The target was a barstar family protein from Rhizobium smilacinae.

Target sequence: MLLQDLVNSSGSPFIVQCESGGVSLQKRLQLLGVTAYIVDIGLSRTKYDLFETFRAAMRMPYREIANWDALDEALADLSWLRPNAINIVLAGAAAFSRRDQLSFRALLTLLNVAGEEWARPVTDGEWWDRNAIPFHVYIEREATECLPFAIPALLD

Starting nanobody, numbered sequentially along the chain: QVQLQESGGGLVQAGGSLRLSCATSTHRLSRYYMAWFRQAPGKEREFVAVLNGSDGSTDYANSVKNRFTISRDNAKNTVYLQMNSLKPEDTAVYYCAAKNLDFADDLGEDYSNWGQGTQVTVSS

Folding the sequences together gives this model.
Amino acid sequence: MLLQDLVNSSGSPFIVQCESGGVSLQKRLQLLGVTAYIVDIGLSRTKYDLFETFRAAMRMPYREIANWDALDEALADLSWLRPNAINIVLAGAAAFSRRDQLSFRALLTLLNVAGEEWARPVTDGEWWDRNAIPFHVYIEREATECLPFAIPALLD
Amino acid sequence: QVQLQESGGGLVQAGGSLRLSCATSTHRLSRYYMAWFRQAPGKEREFVAVLNGSDGSTDYANSVKNRFTISRDNAKNTVYLQMNSLKPEDTAVYYCAAKNLDFADDLGEDYSNWGQGTQVTVSS
Repeated sequence: MLLQDLVNSSGSPFIVQCESGGVSLQKRLQLLGVTAYIVDIGLSRTKYDLFETFRAAMRMPYREIANWDALDEALADLSWLRPNAINIVLAGAAAFSRRDQLSFRALLTLLNVAGEEWARPVTDGEWWDRNAIPFHVYIEREATECLPFAIPALLD
Repeated sequence: QVQLQESGGGLVQAGGSLRLSCATSTHRLSRYYMAWFRQAPGKEREFVAVLNGSDGSTDYANSVKNRFTISRDNAKNTVYLQMNSLKPEDTAVYYCAAKNLDFADDLGEDYSNWGQGTQVTVSS
């Protein structure tokens, strides 16, 4: 799938692998007029370091993210960013996955669930209603080598 | 974090009724199992009732079946426990708890979000 088609898709896939990561991918997204959040987990050692890295990178307005449920709630909210599309570049993922593969797989599960939720409109009839929003996470190819499932590749 | 705050506890005579409320910080009750637990003095915390936020199904401890009803109001982000035909043995601190439906079992997490509790005392 081409990057320009992916960023406008509100459906799956929500997580893709790419050869170019970090700054190069961020620049490509900027040229498409899309804001991307670089979440660099390369120096994170534990799940708590992951939570803080997400909190900081996405400017989450909480004193801390203490558990997976808290991260899930924050990723489902994002009202402080007022997003039209959500793009997360998950940098340093290969290094983190070698240190704590269980937390890395848990993170990918949570991110995929977040993408599924953003793909569905909220129609409660309340002030928090919203349309479906494209949600995409970009990881380096090397981070996918030990996963028990395939991650779709981004085409150049 | 999902924040949970119980209210509605108090002193009531046997045979009476109370309704407990659990105010939540989330608009996404449909993503959670919402449960009530209780702890009597000198006893272990025990399950009372659970509501599956996705499909609305409920389940109850045998000791409270047909007397207690768990329900929710999504517009108010609140879960309720209606307690009827109260007995002295229902005297306990009642806790609200929440657990994510979609990934909590996959992540090996148990109930990780708890309120502070509300005291219910049933006098004879």

All structures and effects below were computed from predictions of the binding interface, not measured.

## Round 1

Two nanobody mutations, N100->H and F103->Y, were made in CDR3. N100 had hydrogen-bonded to target D72, while F103 had packed against target W68, D72 and L110. The modelled interface deteriorated sharply, and no reliable binding arrangement emerged. Histidine may have disrupted the hydrogen bond, or tyrosine's hydroxyl may have suited the largely nonpolar patch poorly.

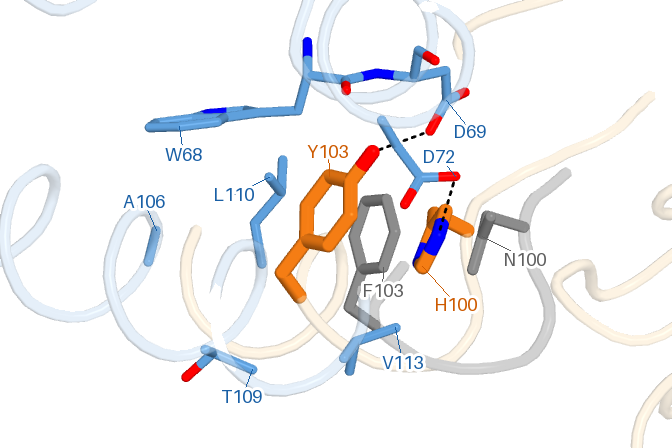
N100->H and F103->Y near target W68, D72 and L110, with old side chains gray, new ones orange and target residues blue. Throughout, dashed lines are the polar contacts of just the one model drawn; some don't hold up in repeat predictions, and the text doesn't count them.

## Round 2

R28->K and Y32->R in CDR1 accompanied E109->A in CDR3. R28 had formed salt bridges with target D72, E73 and E117, Y32 had hydrogen-bonded to E73, and E109 had grazed W68. The combination was predicted to be severely damaging and left the nanobody's placement uncertain. Lysine retained the charge but perhaps could not span three carboxylates as arginine's broad guanidinium had.

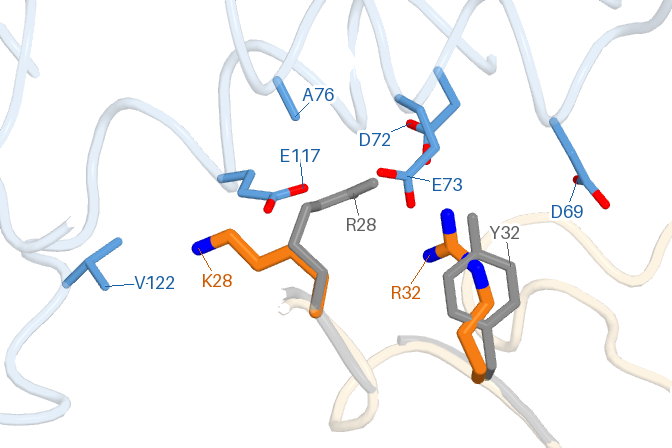
R28->K and Y32->R near target D72, E73 and E117.

## Round 3

Y32->R was combined with S30->N in CDR1 and S54->N in CDR2. Y32 had hydrogen-bonded to and packed against target E73; neither serine had a lasting contact. The modelled interface improved, and this variant became the parent.

R32 formed salt bridges with target D69 and E73. Nanobody N100 gained a hydrogen bond to D69 as S112 lost one, and R28 stopped packing against E73. Since neither new asparagine engaged the target steadily, added positive charge facing the acidic helix was the likeliest explanation, though it was not tested alone.

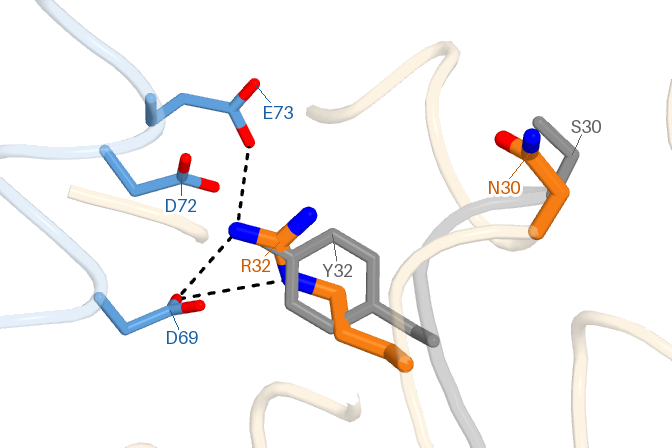
Y32->R and S30->N with target D69, D72 and E73.

## Round 4

The next mutations were T26->N and H27->W in CDR1, with N100->D. T26 had hydrogen-bonded to target E73, H27 had rested against W127 and W128, and N100 had hydrogen-bonded to D69 and D72. Together they were predicted to destabilize the complex greatly, and the parent was kept. Aspartate plausibly replaced a hydrogen-bond donor with a charge repelled by both carboxylates.

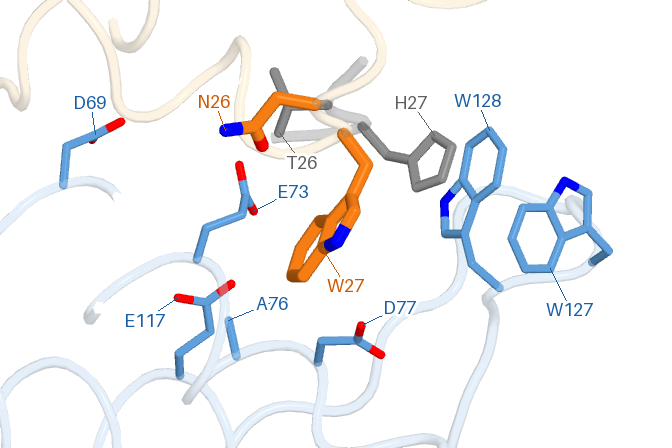
T26->N and H27->W near target E73, W127 and W128.

## Round 5

R28->K was joined by D102->V and E109->S in CDR3. R28 had held its three salt bridges, D102 had touched target V113, and E109 had lain against W68. This set was expected to hurt considerably, with no dependable model of the complex. R28->K, shared with round 2, was the leading suspect.

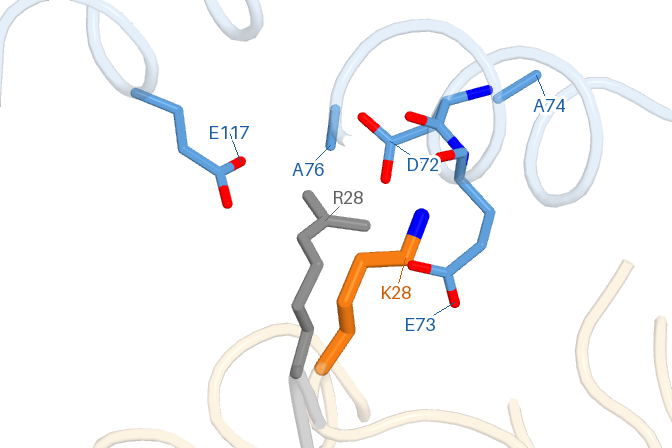
R28->K near target D72, E73 and E117.

## Round 6

R32->F replaced the partner of target D69 and E73, and D102->M altered the residue beside target V113. A steep deterioration of the modelled interface followed. Methionine seemed chemically reasonable next to valine, so the more probable cause was phenylalanine's inability to form salt bridges.

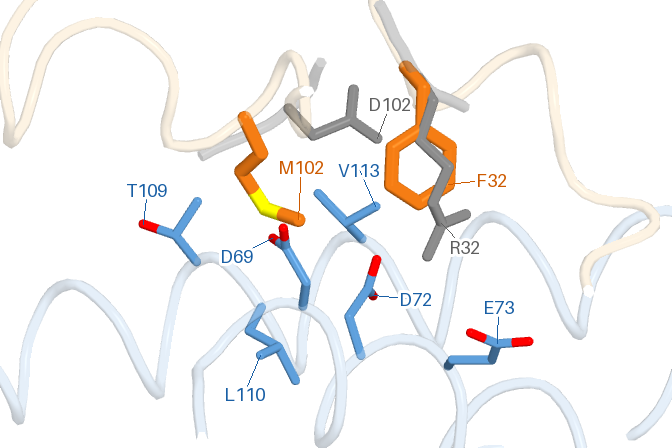
R32->F and D102->M near target D69, E73 and V113.

## Round 7

R28->T and F103->R changed the residues contacting, respectively, the target's acidic cluster and its W68/L110 patch. The pair was predicted to be highly damaging. Either could have been responsible: threonine was short and uncharged, while arginine brought charge to a mostly hydrophobic site.

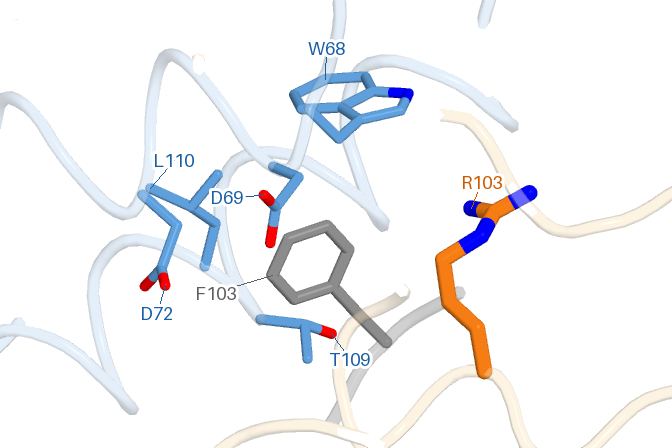
F103->R near target W68, D72 and L110.

## Round 8

CDR1 received T26->I, R28->I and R31->G. T26 and R28 had both engaged target E73, among other partners for R28, whereas R31 had only brushed V113 and E117. The modelled interface deteriorated markedly. Isoleucines could offer the carboxylates neither hydrogen bonds nor countercharge, and glycine may have loosened the loop.

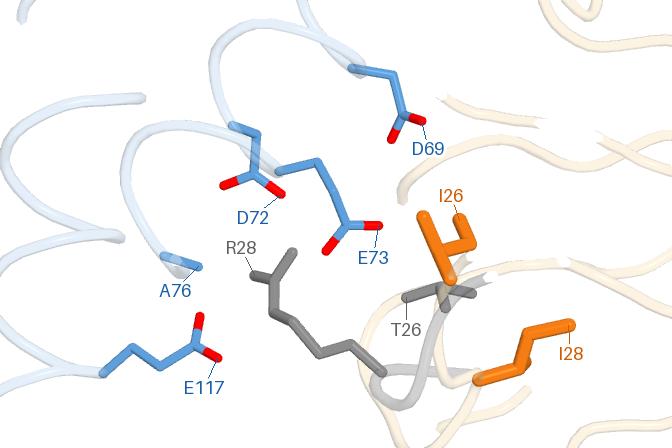
T26->I and R28->I near target D72, E73 and E117.

## Round 9

R28->F was tested with N100->A and S112->P. R28 and N100 had shared target D72 as a partner, and S112 had sat at the fringe of N67 and D69. Strong destabilization of the complex was predicted. Stripping polar partners from D72 on both loops probably contributed, although proline could also have distorted CDR3.

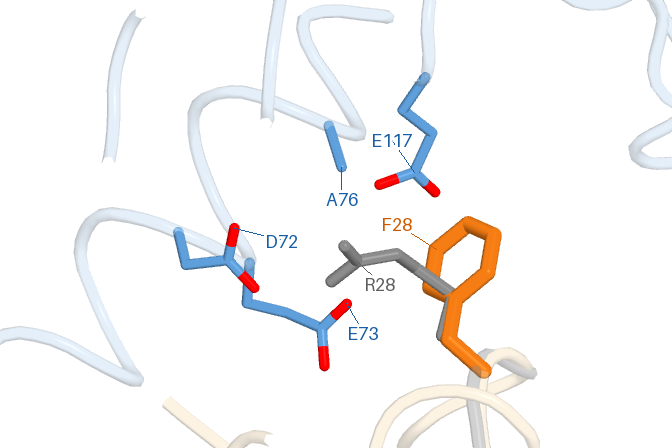
R28->F near target D72, E73, A76 and E117.

## Round 10

T26->Y, R31->Q and R32->F were introduced together. T26 had bonded to target E73, R32 had paired with D69 and E73, and R31 had made only marginal contact. These mutations were expected to hurt badly. The loss of two positive charges, and tyrosine's bulk in place of threonine, offered plausible reasons.

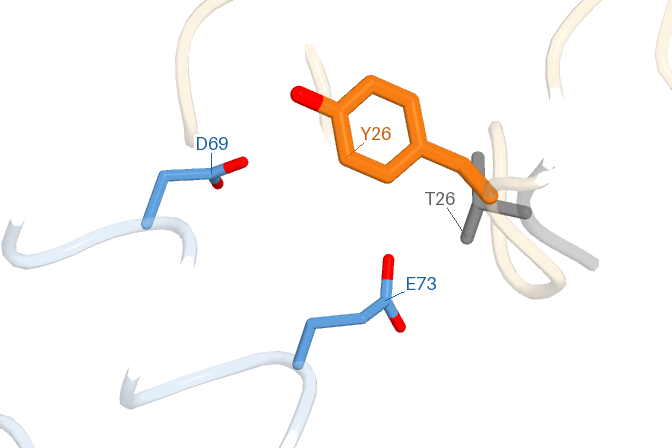
T26->Y near target D69 and E73.

## Round 11

R28->T and S112->P were now paired, replacing the arginine that bridged three target carboxylates and the serine near target N67 and D69. The effect was predicted to be very damaging. Every variant lacking R28 had lost a credible binding arrangement, which implicated that arginine without isolating it.

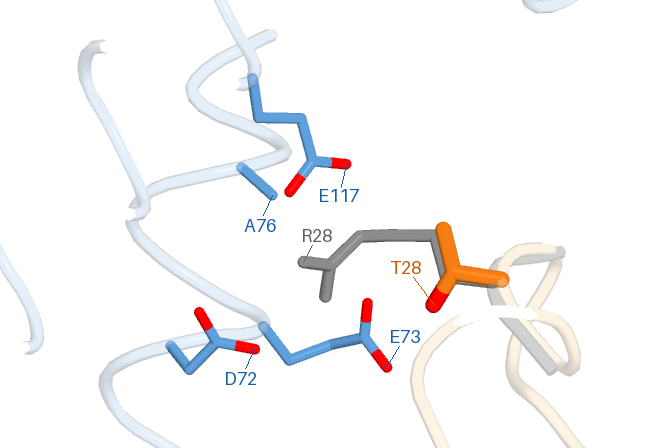
R28->T near target D72, E73 and E117.

## Round 12

H27->I came with the CDR3 mutations F103->I and N113->Y. H27 had contacted target W127 and W128, F103 had lain on W68, D72 and L110, and N113 had hydrogen-bonded to D69. The modelled interface deteriorated drastically. Branched isoleucines may have substituted poorly for flat rings against tryptophan, and tyrosine may have been too long to retain the D69 bond.

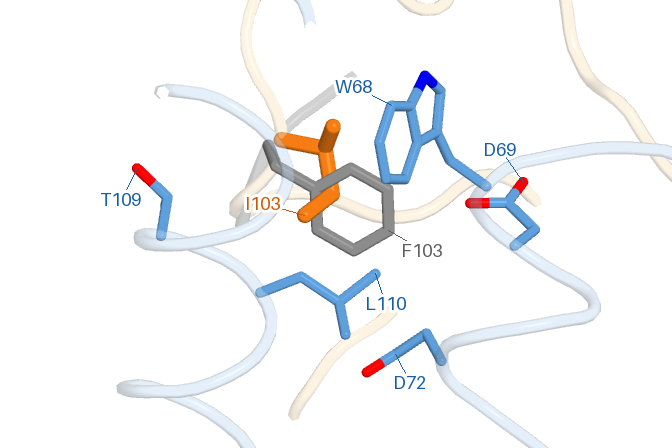
F103->I near target W68, D72 and L110.

## Round 13

T26->N and N100->T exchanged polar residues that had bonded to target E73 and to D69 and D72, respectively; F103->L replaced the ring against W68. Although conservative, the mutations were predicted to destabilize the complex severely. Side-chain length and shape apparently mattered beyond polarity or hydrophobicity.

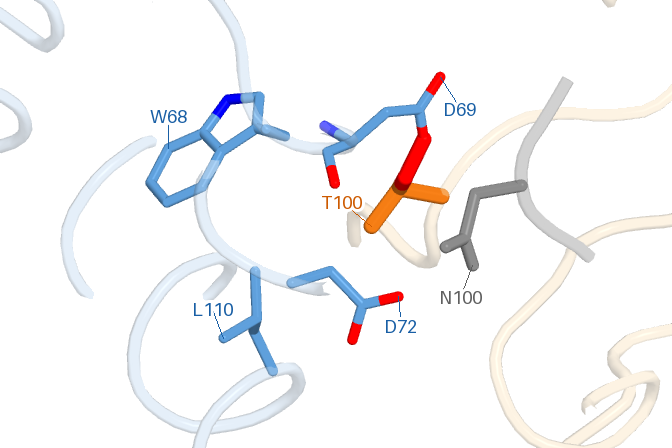
N100->T near target D69 and D72.

## Round 14

N100->G removed the amide bonded to target D69 and D72, while S112->T added a methyl group at the edge of N67 and D69. The pair was expected to hurt substantially. Because the serine had contributed little contact, the missing N100 hydrogen bonds seemed the better explanation.

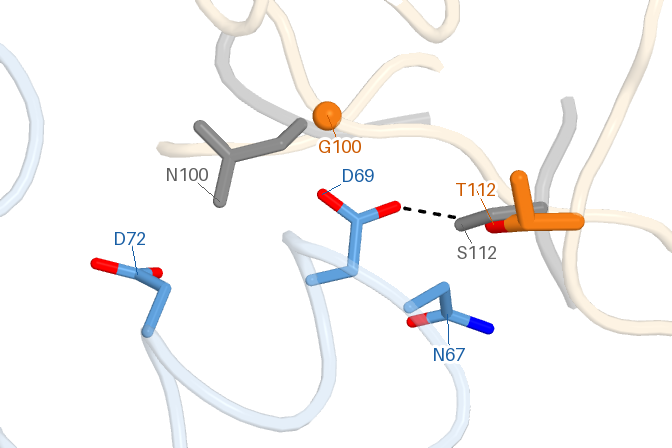
N100->G and S112->T near target N67, D69 and D72.

## Round 15

CDR3 received D102->L and S112->D. D102 had packed against target V113, and S112 had scarcely reached N67 and D69. The combination was predicted to be advantageous and was carried forward.

L102 contacted both target L110 and V113. Nanobody F103 traded its D72 and L110 contacts for target A106, and R31 gained a salt bridge to D72. D112 packed against target D69 despite their like charges. Leucine's fit to the nonpolar surface probably outweighed that repulsion, although the two effects were not separated.

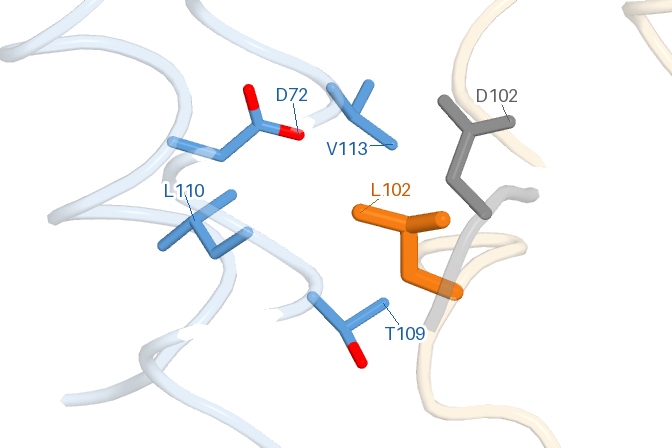
D102->L near target L110 and V113.

## Round 16

A104->P and L107->N changed two CDR3 residues that had no persistent target contacts in the parent. The modelled interface improved, and both mutations were retained.

Neither new residue made steady contact itself. However, nanobody F103 regained target L110, and nanobody D106 acquired a salt bridge to target K47 and a hydrogen bond to the W68 backbone. The benefit was presumably indirect, perhaps through proline restricting the loop's shape.

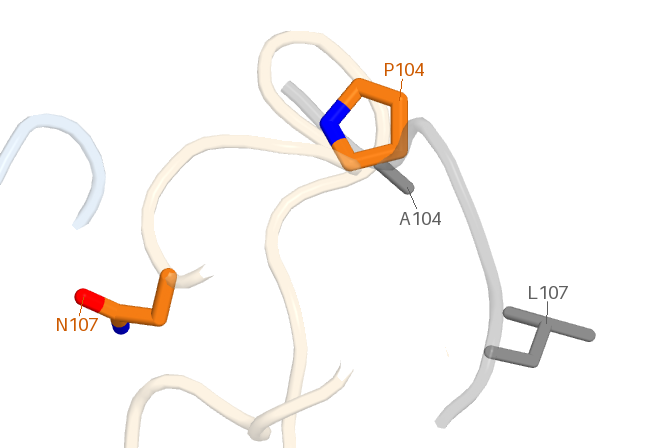
A104->P and L107->N, with no target residue close enough to be drawn.

## What the predictions favored

The round 16 variant was the best overall, with a confidently modelled interface greatly improved over the start. It carried S30->N, Y32->R, S54->N, D102->L, A104->P, L107->N and S112->D.

Final sequence: QVQLQESGGGLVQAGGSLRLSCATSTHRLNRRYMAWFRQAPGKEREFVAVLNGNDGSTDYANSVKNRFTISRDNAKNTVYLQMNSLKPEDTAVYYCAAKNLLFPDDNGEDYDNWGQGTQVTVSS

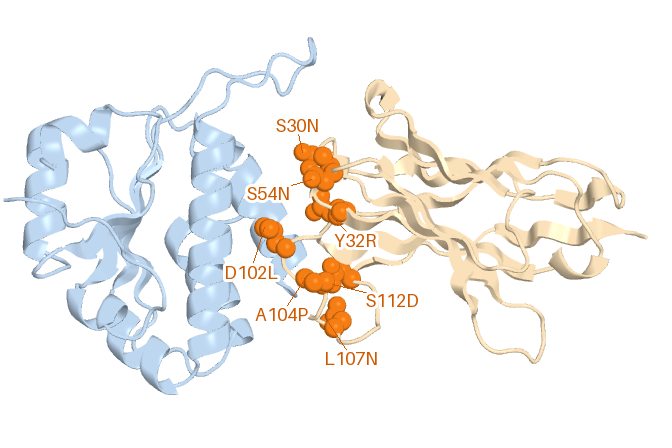
The final complex, with the target pale blue, the nanobody pale orange and side chains differing from the start as orange spheres.

The predictions favored cations and hydrogen-bond donors facing the target's acidic D69, D72, E73 and E117. Nanobody arginines at 28, 31 and 32 supplied salt bridges, supported by hydrogen bonds from T26, N100 and N113. The neighbouring nonpolar surface, target W68, A106, L110 and V113, suited phenylalanine at nanobody position 103 and leucine at 102. At the margins, nanobody H27 met target W128, and nanobody D106 paired with target K47.

Because mutations always came in groups, individual requirements remained inferences. The predictions argued against removing the charge at nanobody position 32, and most consistently against replacing R28, N100 or F103, even with similar side chains.